Client: My target is a two-component system response regulator from Actinomycetes: MLSPAVATRLMGQVRAPAREELSQREIEVLTLVARGGTNEDAAAKLFISEATVKTHLLHAYAKRGVNDRAAAVALALRRGLIELD

My starting antibody Fv is: VH: EVQLLESGGGLVQPGGSLRLSCAASGISLSSSSLMYWVRQAPGKGLEWIGSIESDELGNTYYADSAKGRFTISRDNSKNTLYLQMNSLRAEDTAVYYCARLYRSGDEIHALWGQGTLVTVSS VL: DIQMTQSPSSLSASVGDRVTITCQASESVSRNFLAWYQQKPGKAPKLLIYRASNLQSGVPSRFSGSGSGTDFTLTISSLQPEDFATYYCQQLDRGDEVIITFGGGTKVEIK

Backbone model:
């Protein structure tokens, strides 16, 4: 979703805190995305706006030190933070 | 039993203020859902007033009729949703409902309170 | 903002009649966010149909919903005396903001 250039700019604009644990909502959003869901699908299931979904994704990227959707999902799966099956 | 109960309605003069409360029981307002206020003027239809998301960001959204005058908030420790209404006008006279839209399994559910009457009159 | 135009505003029908109520959106809306409510005098609205066509548990099977895009329909296949009520469609827009819009309502009177 985000290009490497865009993700690099986001990391530069946000002073990243110490790597925090993902919030419950961030885990839920990442899990839905990892299963192939769109932002619209996540918004529908979680009763939030698509804009709010994007915010949770950006917070998750910052917390994990990654700069795109695929990297965030891969890291979360590798670390056992989310599961597909 | 899962319930929403509105309170705080009453008679108020134009230009006045009221705060409505919506107490939840049997459910947690911090759980994934959409909470919102709807009003209904006597003999009229339903009008959405505003919504608040239940996640940690707590974003709020308002109808044009409410922007700048009404504020939605919640206090998760009291399991209560609020509607602060300022600069009230005669056209704000209505029964005010709080409502919760949520998912249980694959089903969508809507829970509504009984409503509280606000009358704005000289 | 999306506007929902509901037709008719009122109707009278006999027990056993098929009743059709329509709701037209000013722009395309997702079936996933289209609902129908019933409201009886002095009561809060009750959810009948969610996701345009899914019948809520405990709602009689004579109620059904259909439609997509801008046009949606609530049908009561065989009107019963307890169906005297006002019916509302509702859409939920979740793009940049969470905005809820109700139709103007349809009052169903039984002859």
């Amino acid at each position: 979703m985000l290009s490497p250039a865009v993700a690099t700019r986001l990391m530069g604009q946000v002073r990243a805190p110490a790597r925090e644990e993902l919030s419950q909502r961030e885990i839920e959003v990442l899990t839905l995305v990892a299963r192939g869901g769109t932002n619209e699908d996540a918004a529908a299931k979680l009763f939030i706006s698509e804009a709010t979904v994007k915010t949770h994704l950006l917070h998750a990227y910052a917390k994990r030190g990654v700069n795109d959707r695929a990297a965030a999902v891969a890291l979360a799966l590798r670390r056992g933070l989310i599961e597909l099956d | 039993e899962v319930q929403l109960l509105e309170s705080g309605g009453g008679l108020v003069q134009p230009g006045g203020s009221l705060r409505l409360s919506c107490a939840a029981s049997g459910i947690s307002l911090s759980s994934s859902s959409l909470m919102y206020w709807v009003r209904q003027a006597p003999g009229k239809g339903l009008e959405w007033i505003g919504s608040i998301e239940s996640d940690e960001l707590g974003n709020t959204y308002y109808a044009d009729s409410a922007k700048g005058r009404f504020t939605i908030s919640r206090d998760n420790s009291k399991n209560t949703l609020y509607l602060q209404m300022n600069s009230l006008r005669a056209e704000d006279t209505a029964v005010y409902y709080c409502a919760r839209l949520y998912r249980s399994g694959d089903e969508i559910h809507a829970l509504w309170g009984q409503g509280t009457l606000v009358t704005v009159s000289s | 903002d999306i506007q929902m135009t509901q037709s008719p505003s009122s109707l009278s029908a006999s027990v056993g009649d098929r009743v059709t109520i329509t709701c037209q959106a000013s722009e395309s809306v997702s079936r996933n966010f289209l609902a129908w409510y019933q409201q009886k005098p002095g009561k809060a609205p009750k959810l009948l149909i969610y996701r345009a066509s899914n019948l809520q548990s405990g709602v009689p099977s004579r109620f059904s919903g259909s439609g997509s895009g801008t046009d949606f329909t609530l049908t009561i296949s065989s009107l019963q005396p307890e169906d005297f009520a006002t019916y509302y469609c509702q859409q939920l827009d979740r793009g940049d903001e969470v905005i809820i819009t109700f139709g103007g309502g349809t009052k169903v009177e039984i002859k």

How does it sit?

Consultant: The structures and outcomes here are all predictions, with no affinity measurements behind them. Numbering runs sequentially along each chain. Heavy-chain CDR-H3 gathers around the target's loop residue Phe47, while CDR-H2 reaches target Arg25 and the stretch from Ile48 to His56. Light-chain CDR-L3 bonds backbone to backbone with target Glu50 and Ala51.

Client: The first trial is heavy-chain Ile108Glu, in CDR-H3, where the isoleucine rests on target Phe47. What happens?

Consultant: It is predicted to strengthen binding and becomes the parent, the design that later changes build on. The glutamate finds no steady partner, but heavy-chain Arg103 gains a hydrogen bond to the target's Ala44 backbone. Other contacts come and go, so the benefit may be indirect.

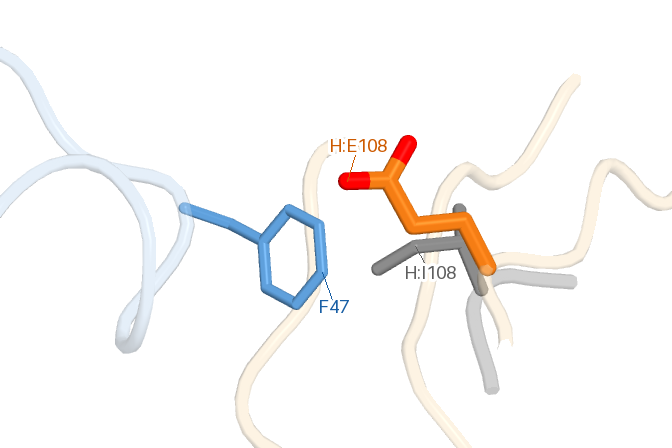
Heavy-chain Ile108Glu beside target Phe47, with the old side chain gray, the new orange and the target blue. The close-ups each come from a single predicted structure, whose polar contacts are dashed; the text counts only contacts that most of the models share.

Client: What about heavy-chain Glu56Thr + Leu101Phe? In CDR-H2, Glu56 hydrogen-bonds to target Ser23 and lies against Arg25, near the like-charged Glu26. In CDR-H3, Leu101 touches target Phe47.

Consultant: The pair ranks worse. Thr56 only grazes target His56, while Phe101 still meets target Phe47. Losing the hydrogen bond may outweigh any relief from repulsion, or the ring may fit less well; the two changes cannot be separated.

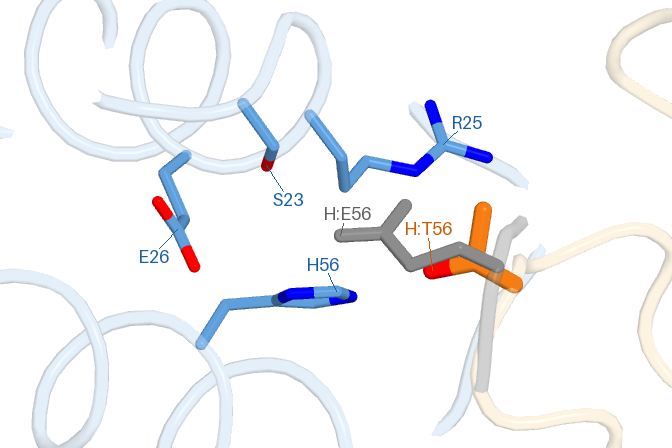
Heavy-chain Glu56Thr with target Ser23, Arg25, Glu26 and His56.

Client: And light-chain Gly95His? This CDR-L3 glycine makes backbone hydrogen bonds with target Glu50 and Ala51.

Consultant: Predicted binding is about the same, so the parent stays. Histidine keeps both bonds, presumably because they need no particular side chain.

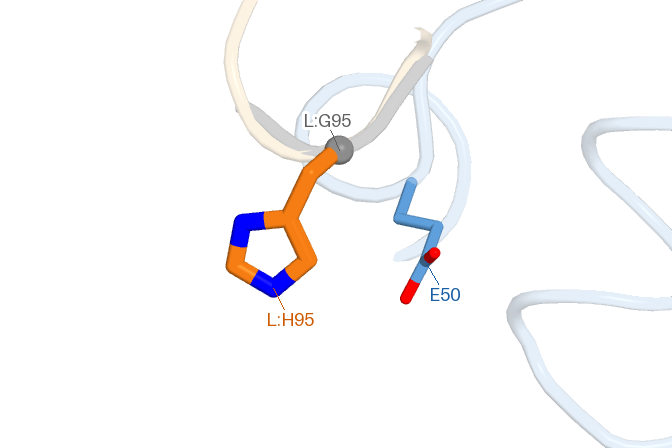
Light-chain Gly95His beside target Glu50.

Client: Heavy-chain Glu53, in CDR-H2, lies against target Ile48 and hydrogen-bonds to Thr52 and the Ser49 backbone. How does Glu53Phe fare?

Consultant: It is a far poorer predicted binder, and the complex cannot be placed reliably. Phenylalanine's side chain cannot form those hydrogen bonds, and its bulk probably adds to the trouble.

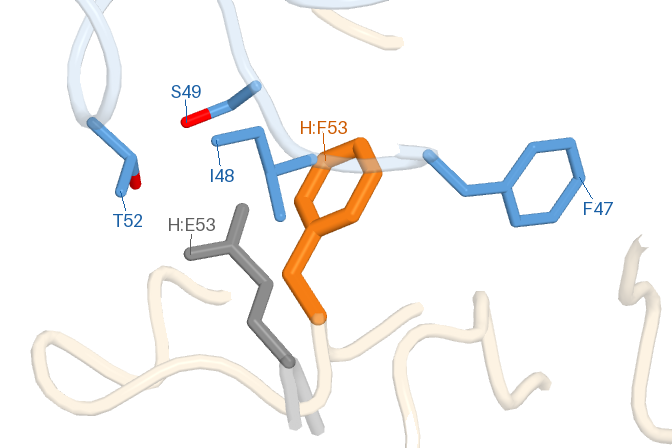
Heavy-chain Glu53Phe with target Phe47, Ile48, Ser49 and Thr52.

Client: Nearby, heavy-chain Asp55 touches target Arg25 and hydrogen-bonds to His56. What does Asp55Ser do?

Consultant: It ranks about level and is not kept. Serine only brushes target Arg25, Thr52 and His56, but the backbone of heavy-chain Ser54 gains a bond to that arginine, which may compensate.

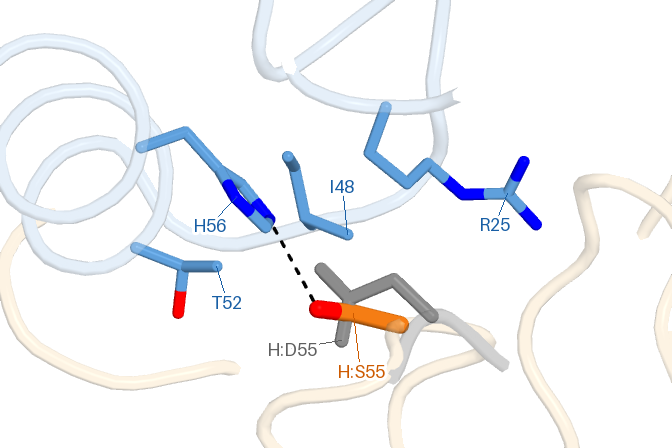
Heavy-chain Asp55Ser with target Arg25, Ile48, Thr52 and His56.

Client: How about light-chain Val98His, where the CDR-L3 valine sits against target Ser49?

Consultant: That is predicted to weaken binding. Histidine reaches target Ile48 as well, but light-chain Gly95 loses its backbone bond to target Glu50, and light-chain Arg31 its salt bridge to target Glu40. The larger side chain may displace these loops.

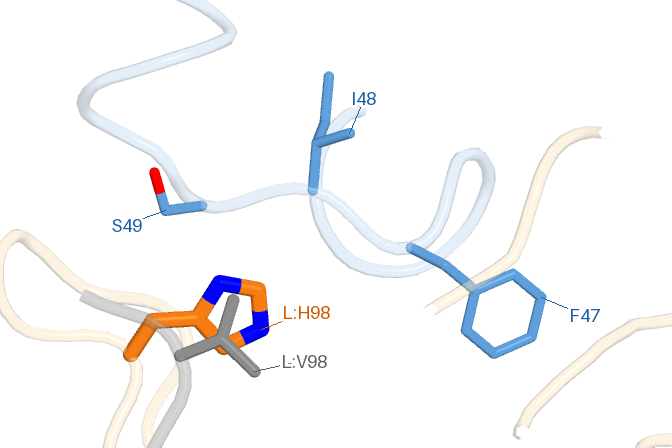
Light-chain Val98His with target Phe47, Ile48 and Ser49.

Client: Heavy-chain Tyr102, in CDR-H3, only skims target Phe47. What comes of Tyr102Phe?

Consultant: The ranking hardly moves, and the parent stands. Phenylalanine makes the same glancing contact, suggesting that the hydroxyl contributes little.

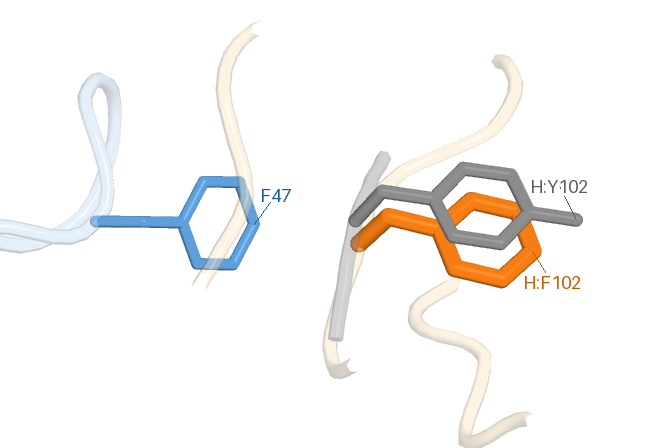
Heavy-chain Tyr102Phe beside target Phe47.

Client: Next is heavy-chain Ser54Lys + light-chain Ser30Trp. The first serine, in CDR-H2, hydrogen-bonds to target Arg25; the second, in CDR-L1, has no stable contact.

Consultant: This is a better predicted binder and becomes the parent. Trp30 spreads over target Glu40, Ala43, Ala44 and Glu50, hydrogen-bonding to the last, while Lys54 scarcely reaches target Arg25. Covering the small alanines with a broad ring plausibly drives the gain, though neither change is tried alone.

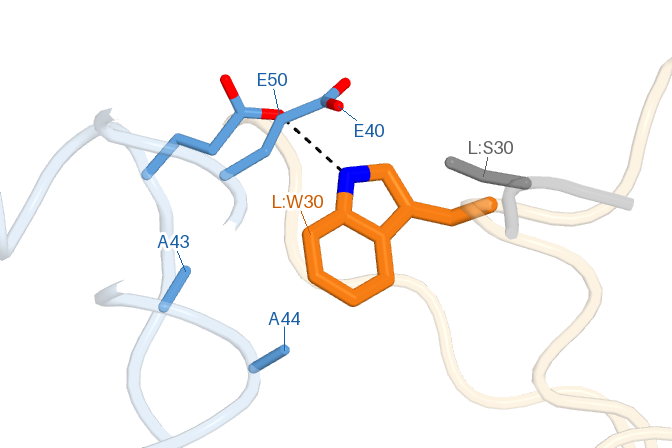
Light-chain Ser30Trp with target Glu40, Ala43, Ala44 and Glu50.

Client: And heavy-chain Glu53Tyr? The glutamate still touches target Ile48 and bonds to Ser49 and Thr52.

Consultant: It ranks far worse, with no trustworthy arrangement of the complex. Even a ring with a hydroxyl fails to substitute, so this site seems to want a slimmer hydrogen-bond acceptor.

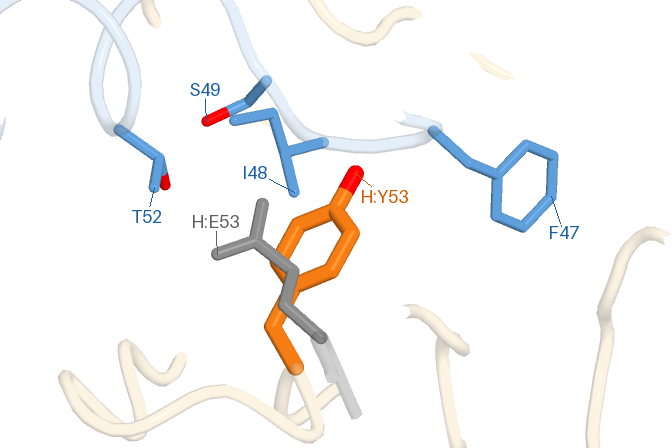
Heavy-chain Glu53Tyr with target Phe47, Ile48, Ser49 and Thr52.

Client: Heavy-chain Leu57, in CDR-H2, leans on the target helix at Thr55 and His56. What about Leu57Thr?

Consultant: Predicted binding weakens. Threonine touches target Thr52 instead, and is probably too short to cover the surface that leucine does.

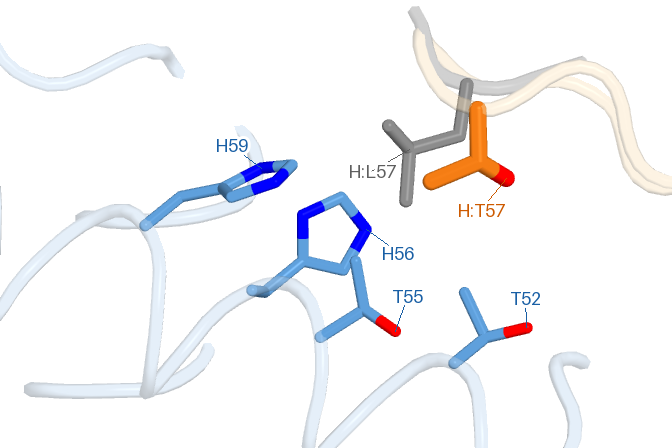
Heavy-chain Leu57Thr with target Thr52, Thr55, His56 and His59.

Client: Light-chain Arg31, in CDR-L1, bonds to the target's Glu40 backbone and forms a salt bridge with Asp41. How does Arg31His compare?

Consultant: It is a poorer predicted binder. Histidine stays against target Glu40 but makes neither bond. Being shorter and mostly uncharged, it likely suits this acidic patch less well.

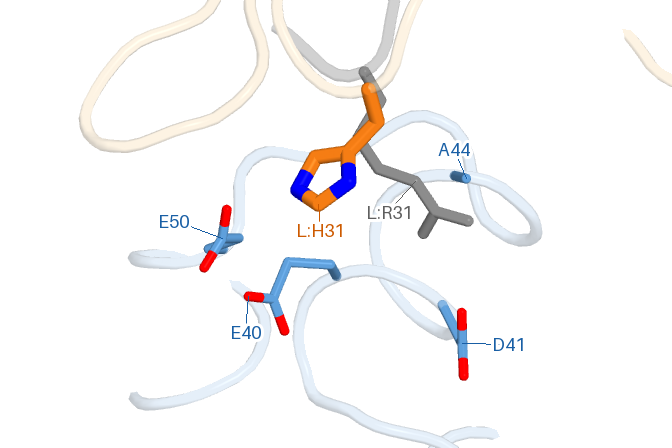
Light-chain Arg31His with target Glu40, Asp41, Ala44 and Glu50.

Client: What of heavy-chain Leu101Ala, at the leucine resting on target Phe47?

Consultant: It ranks worse. Alanine still meets the ring, but neighbouring contacts shift, and heavy-chain Glu53 no longer sits snugly on target Thr52. Leucine's size may help to seat the interface.

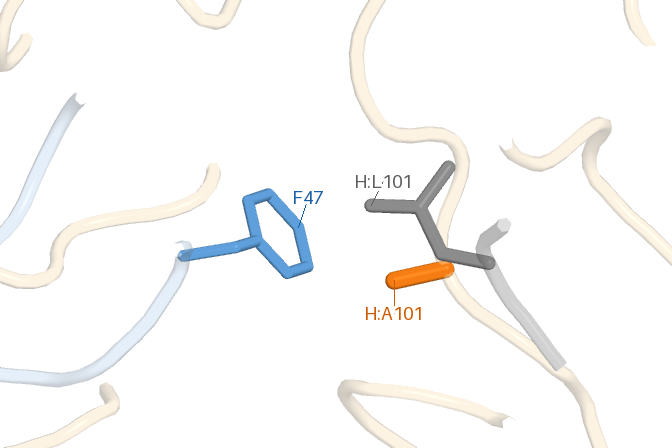
Heavy-chain Leu101Ala beside target Phe47, with the old binder laid onto the new pose.

Client: Then comes heavy-chain Ser32Leu + light-chain Gly95Val. The CDR-H1 serine lightly touches target Arg25, Lys45, Leu46 and Phe47, and the glycine has its backbone bonds to target Glu50 and Ala51.

Consultant: Together they are predicted to weaken binding greatly, leaving no dependable model of the complex. Leucine may crowd the target, or branched valine may distort CDR-L3. Either could be responsible, although the earlier histidine suggests that glycine itself is not essential.

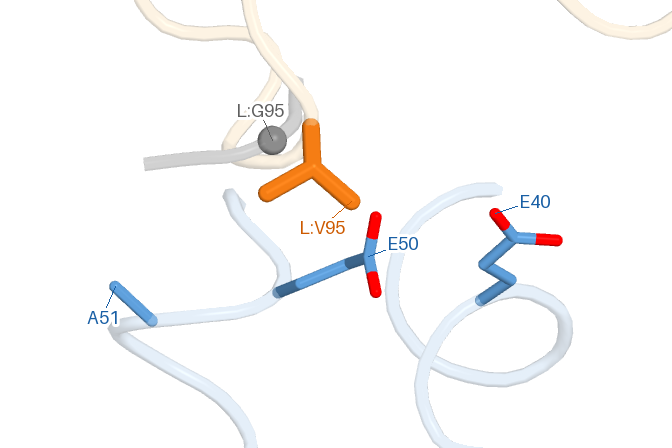
Light-chain Gly95Val with target Glu40, Glu50 and Ala51, the variant laid onto the earlier design's pose.

Client: Light-chain Arg94, in CDR-L3, lies along target Ala44, Phe47 and Ile48, bonding to the backbones of Ala44 and Glu50. What does Arg94Leu do?

Consultant: It ranks better and becomes the parent. Leucine gives up the bond to target Ala44, keeps the one to Glu50 and nestles against Ala43, Phe47 and Ile48. Light-chain Leu92 now meets target Phe47 too. A compact nonpolar side chain probably suits this greasy patch better than a charged one.

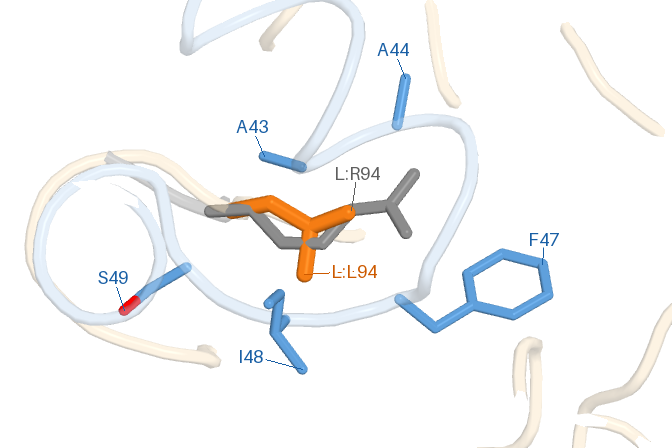
Light-chain Arg94Leu with target Ala43, Ala44, Phe47, Ile48 and Ser49.

Client: In the same loop, light-chain Asp96 just grazes target Ser49 and Ala51. And Asp96Glu?

Consultant: Predicted binding is essentially unchanged, so the parent stays. The longer acid remains just as peripheral, apparently finding no new partner.

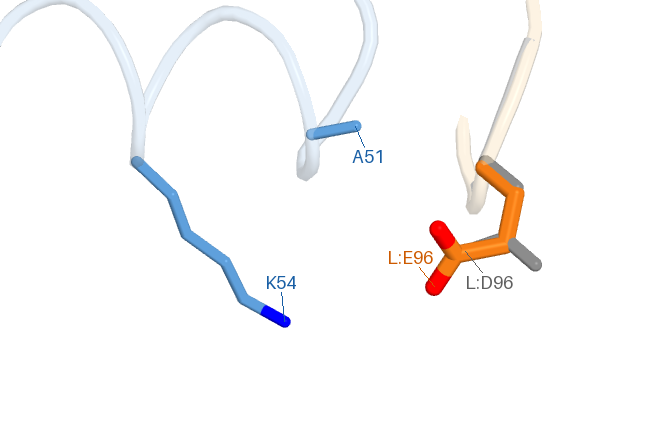
Light-chain Asp96Glu with target Ala51 and Lys54.

Client: Heavy-chain Ser33, in CDR-H1, brushes target Leu46 and Phe47. How does Ser33Tyr rank?

Consultant: About the same, and it is not carried forward. Heavy-chain Ser32 settles against target Leu46, but the tyrosine itself makes only faint contact, so its ring seems to add little.

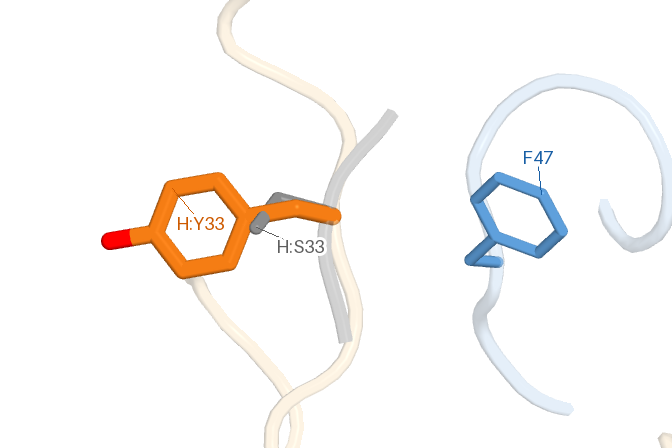
Heavy-chain Ser33Tyr beside target Phe47.

Client: Which design comes out best overall?

Consultant: The one carrying heavy-chain Ser54Lys + Ile108Glu and light-chain Ser30Trp + Arg94Leu. It is a far better predicted binder than the start, with a confidently modelled interface in which heavy-chain Glu108 does touch target Phe47. Its sequence is: VH: EVQLLESGGGLVQPGGSLRLSCAASGISLSSSSLMYWVRQAPGKGLEWIGSIEKDELGNTYYADSAKGRFTISRDNSKNTLYLQMNSLRAEDTAVYYCARLYRSGDEEHALWGQGTLVTVSS VL: DIQMTQSPSSLSASVGDRVTITCQASESVWRNFLAWYQQKPGKAPKLLIYRASNLQSGVPSRFSGSGSGTDFTLTISSLQPEDFATYYCQQLDLGDEVIITFGGGTKVEIK

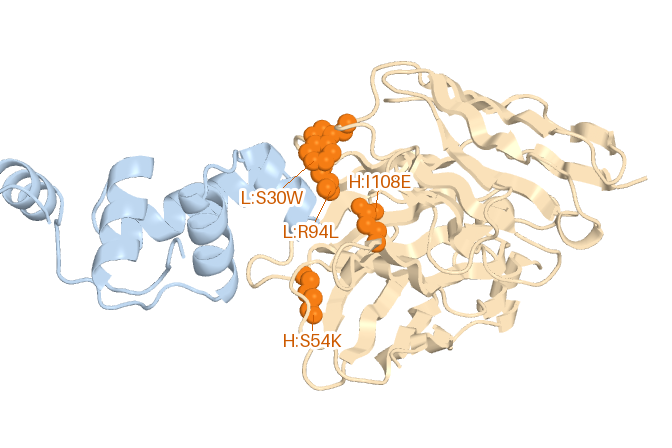
The whole final complex, with the target pale blue, the binder pale orange and side chains that differ from the start as orange spheres.

Client: So what does this target want from a binder?

Consultant: The predictions favor nonpolar cover around target Phe47 and Ile48, with leucines at heavy-chain 101 and light-chain 94. Beside that, they favor heavy-chain Glu53 hydrogen-bonding to target Ser49 and Thr52, heavy-chain Leu57 against target Thr55 and His56, and a CDR-L3 backbone paired with target Glu50 and Ala51. The target's acidic Glu40 and Asp41 suit a long, positive side chain at light-chain 31, and its Ala43 and Ala44 probably suit a broad ring at light-chain 30.

They disfavor aromatic rings at heavy-chain 53, smaller side chains at heavy-chain 57 or 101, histidine at light-chain 31 or 98, and added bulk at heavy-chain 32 and light-chain 95 together.